Student: What is the target, and where does the binder sit?

Tutor: It is FimT, a type IV fimbrial biogenesis protein from Photobacterium. The 64-residue minibinder lays its second and third helices against a helical stretch of FimT and nearby loops. All structures and binding effects here come from computation, not measurement.

Student: The target sequence is: MILVGAAAPSFSKIIEENEIRRLATEIEWLLVQAKSEAVMRSNPVMVKVTNITGTPNVSSDWLIEASVSGGSTVISRVVGSQFPKLKISKRFNTDTITFDSLTGRPNFNGHFAFSSADNKIVKVMINNVTGRLYVCSKEGDYDYSKCS

The starting binder, our first incumbent, is: PRERIERLIAHMEREFREGLLPPESRRFIEKLRRLAEKVETEDEEDNLMTIALAHLRVRRAEAQ

Binder N47, in helix 3, hydrogen-bonds to target K35 and the T103 backbone. Estimate whether N47D improves, impairs, or maintains binding.

Tutor: It likely maintains it. D47 forms salt bridges with target K35 and R105 and touches G131, while contacts elsewhere come and go. The cost of desolvating a charge may offset the gains. The incumbent stays.

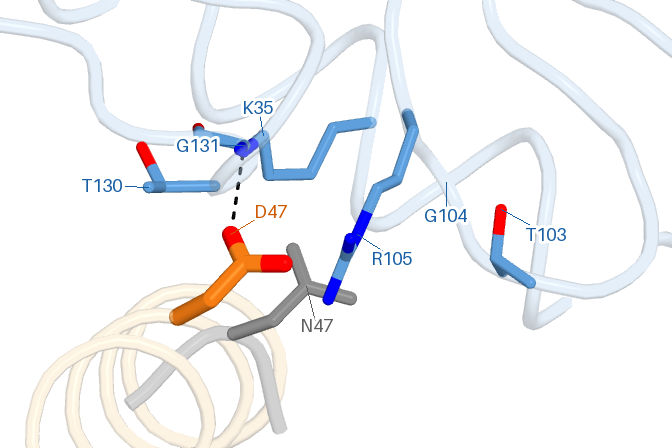
N47D beside target K35, T103 and R105, with the old side chain gray, the new orange and target residues blue. In every panel, a dashed line is a polar contact in that particular model; only those that persist from model to model count as bonds in the text.

Student: Binder K31, in helix 2, lies against target V39 and hydrogen-bonds to its backbone and S42; binder V58, in helix 3, touches target W29. Up, down, or flat: how does K31T with V58W affect binding?

Tutor: Far down, by prediction, with no reliable placement on the target. Threonine may lack lysine's reach, or tryptophan may crowd W29; this candidate cannot separate the two.

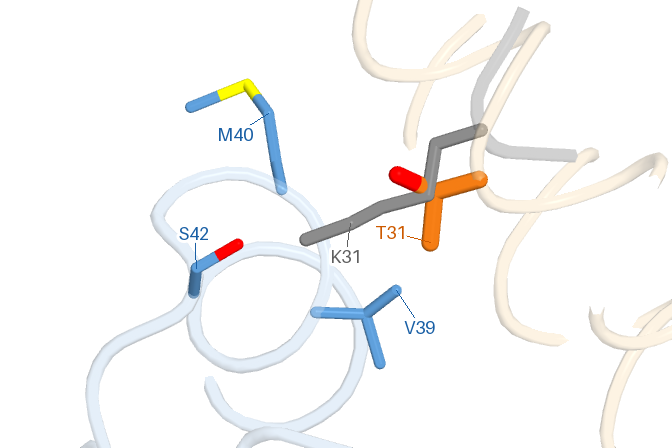
K31T with target V39, M40 and S42.

Student: Binder I51, in helix 3, nestles against target K35, S36 and V39, its backbone hydrogen-bonding to S36. In what direction, if any, would I51D move binding?

Tutor: Downward, in the model. The binder sits differently, and D51 has no stable target contact. A charge probably suits this snug, largely nonpolar spot poorly.

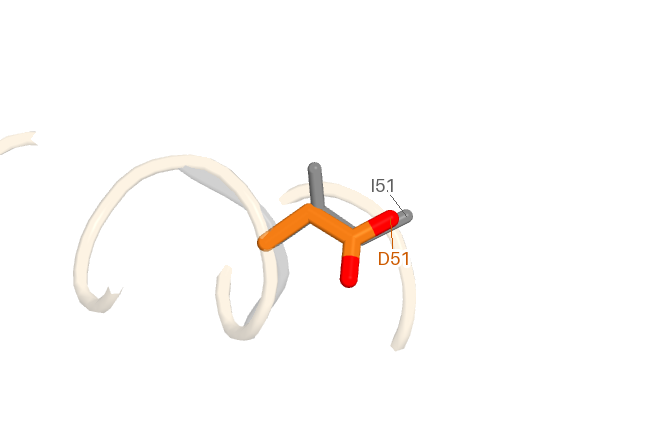
I51D, with the old binder laid onto the new pose.

Student: Binder D43, in helix 3, rests on target T130. Judge D43E: does binding drop?

Tutor: Yes, it is predicted to drop. E43 still touches T130, so the contacts do not explain the loss.

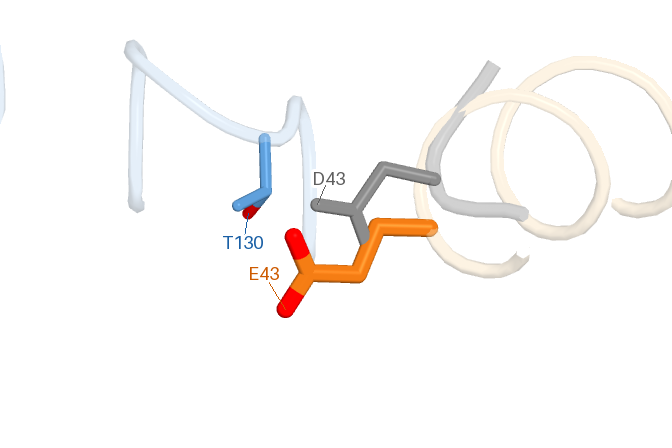
D43E with target T130.

Student: Binder L35, in helix 2, only grazes target V39 and L102. Could L35M give a tighter hold?

Tutor: Yes, a much tighter predicted hold. M35 settles against target V39 and T103, although binder R59 loses target M40. Methionine's longer, flexible chain probably fills space that branched leucine cannot. This becomes the incumbent.

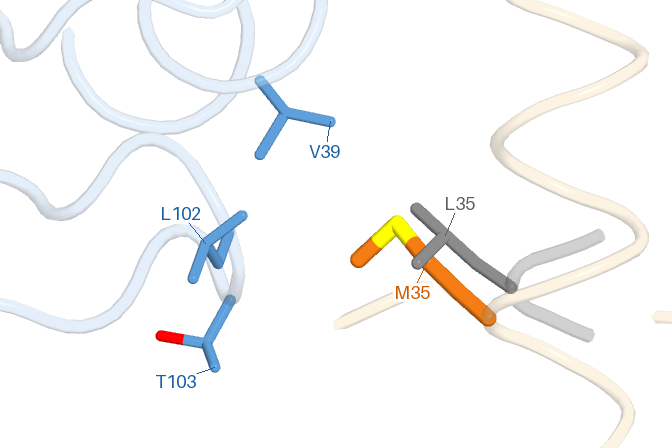
L35M with target V39, L102 and T103.

Student: Binder A54, in helix 3, touches target W29. Summarise the binding consequence of A54N.

Tutor: Greatly reduced predicted binding. Yet N54 keeps W29, adds target V32 and S36, and hydrogen-bonds to S36, while binder R59 regains target M40. The helices may be too close here to bury a larger, polar group comfortably.

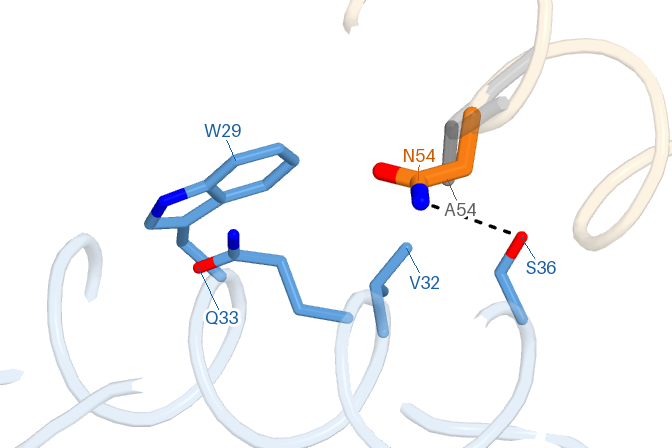
A54N with target W29, V32, Q33 and S36.

Student: In the incumbent, binder K31 bonds to the target's S101 backbone as well as V39 and S42. What is your estimate for K31S?

Tutor: It likely impairs binding severely. S31 keeps no lasting contact with the target. This lone substitution suggests that lysine's length is needed to deliver its amine to those hydrogen-bond acceptors.

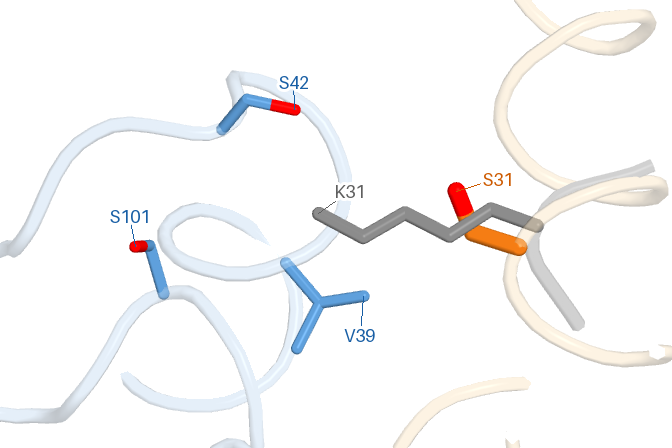
K31S with target V39, S42 and S101.

Student: In helix 3, binder E44 has no regular target partner, while T50 lies against target V32 and K35. Up, down, or flat for E44D with T50E?

Tutor: Up, the prediction says. D44 forms a salt bridge with target R105, and E50 forms one with K35 while keeping V32. Both acids plausibly complement this positive patch, though neither can be credited alone. Both join M35 in the incumbent.

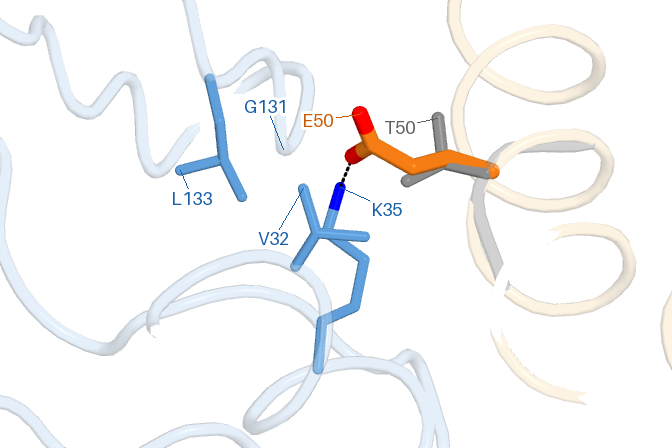
T50E with target V32, K35, G131 and L133.

Student: Binder R27, in helix 2, makes no consistent target contact. Which way, if any, would R27K move binding?

Tutor: Neither way; predicted binding stays about level. K27 also finds no partner and preserves the charge, so probably little changes. The incumbent keeps R27.

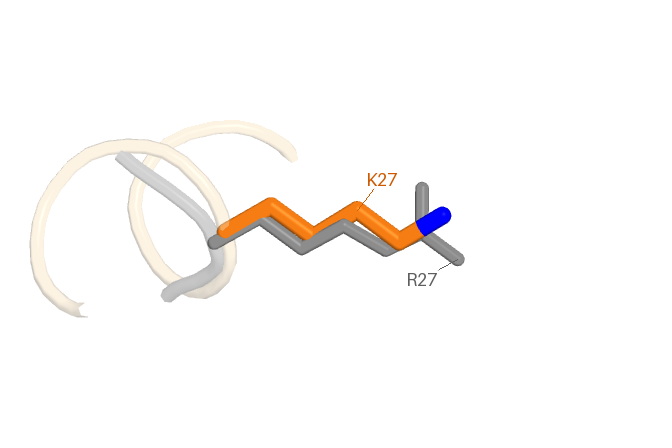
R27K, with no target residue near enough to draw.

Student: Binder R57, in helix 3, leans on target W29. Could R57D tighten the hold?

Tutor: No, a looser hold is expected. D57 still touches W29, but a short acid is probably a poorer partner for an aromatic ring than long, positive arginine.

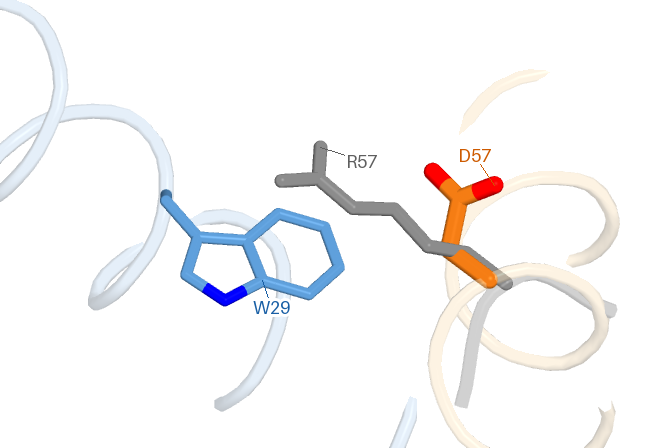
R57D with target W29.

Student: Binder A61, in a loop, has no persistent target contact. What is the consequence of A61I?

Tutor: Enhanced predicted binding, and I61 enters the incumbent. It makes no persistent target contact either, so the interface offers no clear explanation.

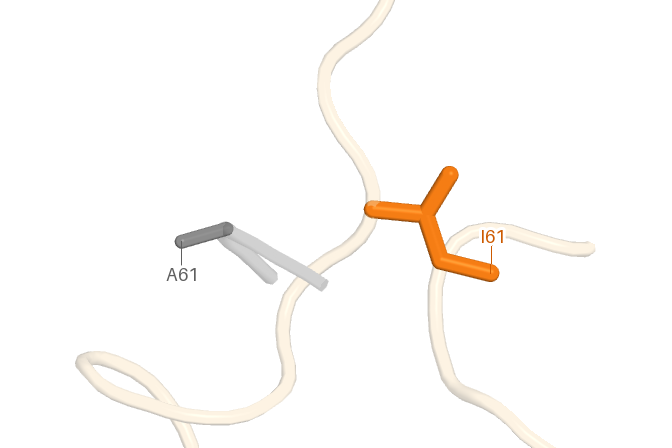
A61I, with the old binder laid onto the new pose.

Student: Binder F28, in helix 2, covers target V39 and M40, while binder N47 bonds to target K35 and T103. Estimate the effect of F28K with N47L.

Tutor: It likely impairs binding greatly, and no trustworthy pose emerges. One substitution puts a charge on a hydrophobic patch and the other removes a hydrogen-bonding amide; either could be responsible.

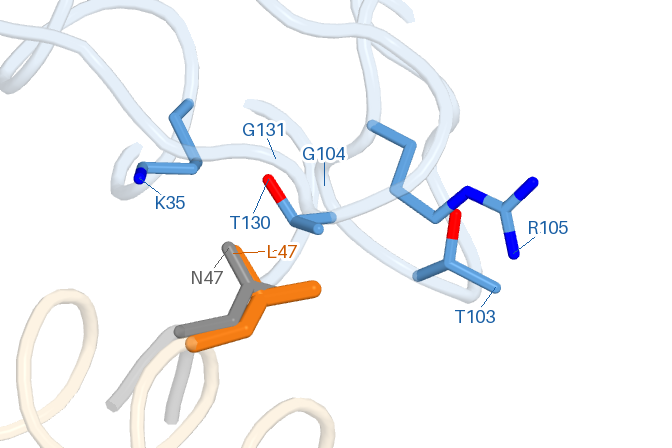
N47L with target K35, T103, R105 and T130.

Student: Binder K31 bonds to target V39, S42 and S101, and binder N47 to target K35 and T103. Up, down, or flat for K31W with N47L?

Tutor: Sharply down in the model, again without a dependable pose. Hydrophobic groups probably cannot replace those hydrogen bonds. Because N47L has a companion in both candidates, its own cost is unknown.

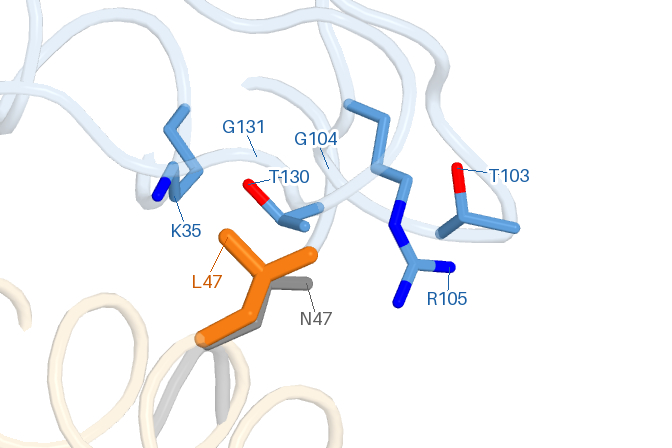
N47L laid onto the earlier design's pose, with target K35, T103 and R105.

Student: Back to binder I51, seated on target K35, S36 and V39. In what direction would I51H move binding?

Tutor: Steeply downward, as computed. The pose changes and H51 has no stable partner. Together with I51D, this suggests that the spot needs an aliphatic side chain and accommodates polar ones poorly.

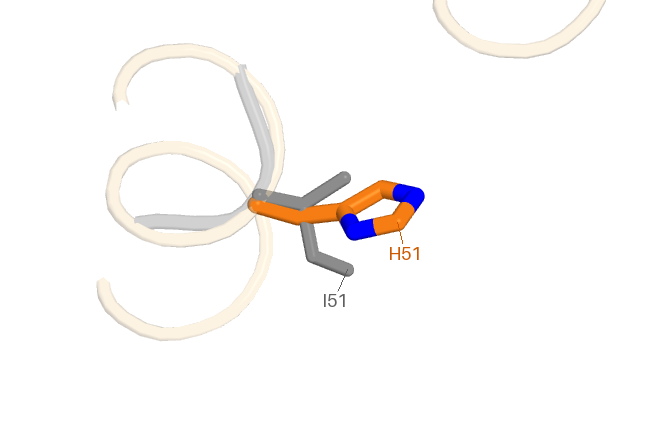
I51H, with the old binder laid onto the new pose.

Student: Binder F28 contacts target V39 and M40, and binder A54 contacts target W29. Judge F28S with A54I: does binding drop?

Tutor: Yes, predicted binding drops a long way. S28 retains only M40, while I54 touches target W29, V32, Q33 and S36. Binder L32 and H55 gain contact with target M40 as binder E24 loses it. Lost aromatic cover may matter, as may crowding like that suspected for A54N.

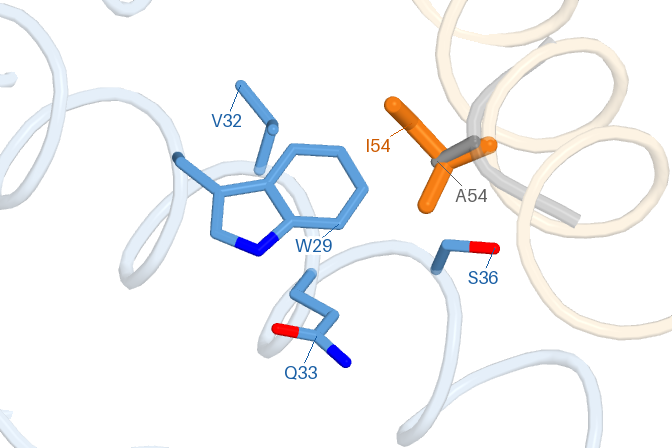
A54I with target W29, V32, Q33 and S36.

Student: In helix 3, binder H55 just brushes target S36 and M40, and binder R57 rests on target W29. Could H55Q with R57I give a tighter hold?

Tutor: No, the modelled hold is looser. Q55 hydrogen-bonds to target S36 and E37 and touches M40, and I57 keeps W29. However, binder E24 loses target M40, and binder R59 loses its salt bridge to target E37, along with an unfavorable approach to R41. Those lost attractions, or removing arginine from W29, may outweigh the new bonds.

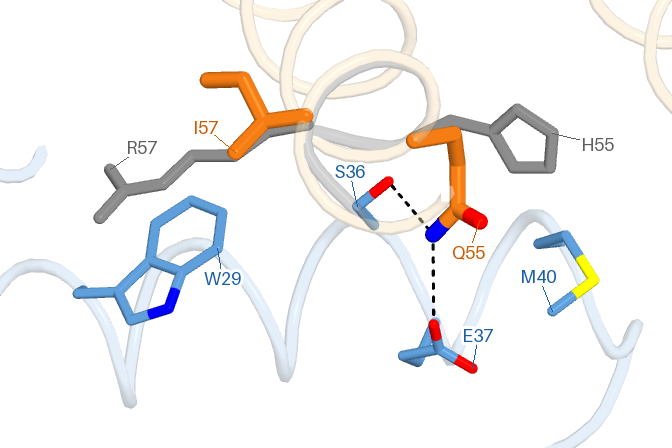
H55Q and R57I with target W29, S36, E37 and M40.

Student: Binder N47 lies against target K35 and bonds to it and the T103 backbone. Summarise the consequence of N47Q.

Tutor: Reduced predicted binding. Q47 keeps the K35 bond and reaches target T130 and G131, but loses T103, and binder D43 loses target T130. Since similarly sized aspartate is tolerated, the extra length is the likely problem.

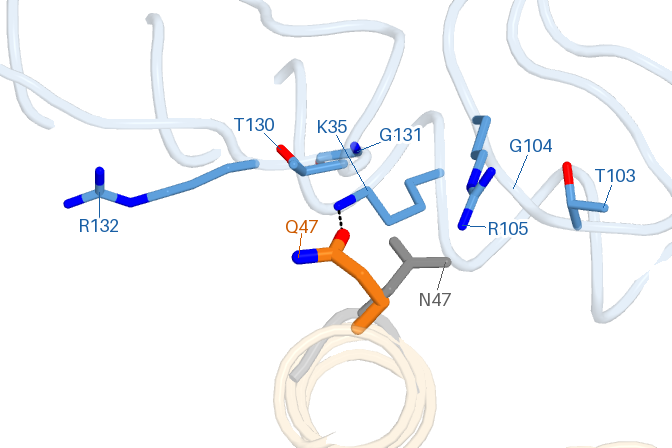
N47Q with target K35, T103, T130 and G131.

Student: Which design comes out best overall?

Tutor: The incumbent carrying L35M, E44D, T50E and A61I. It is predicted to bind far better than the start, with a confidently modelled interface. Its sequence is: PRERIERLIAHMEREFREGLLPPESRRFIEKLRRMAEKVETEDDEDNLMEIALAHLRVRRIEAQ

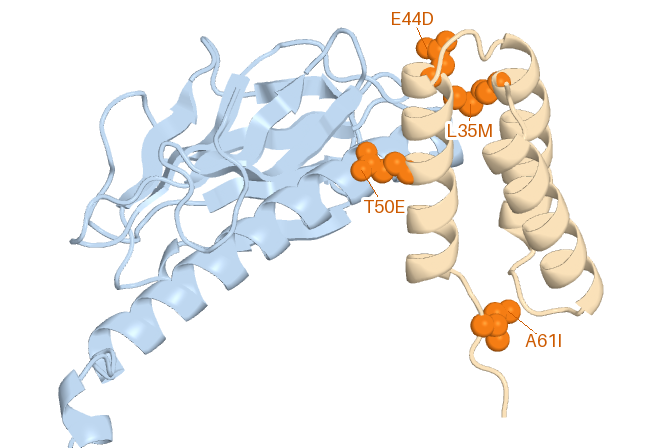
The final complex, with the target pale blue, the binder pale orange and side chains that differ from the start as orange spheres.

Student: So what does this target want from a binder?

Tutor: The predictions favor a hydrophobic center, with binder F28, M35 and I51 gathered around target V39, and F28 also covering M40. At target W29, they favor a small binder A54 alongside R57 and V58.

Around that center, they favor polar groups of suitable reach: a long lysine at binder position 31 for target V39, S42 and S101, and a short asparagine or aspartate at 47 for target K35. Binder D44 and E50, taken together, suit target R105 and K35. Isoleucine at binder position 61 is favored for unclear reasons.

On the binder, they disfavor shortening K31, making I51 polar, enlarging A54, lengthening D43 or N47, and putting an acid at 57. Extra contacts alone do not ensure better predicted binding.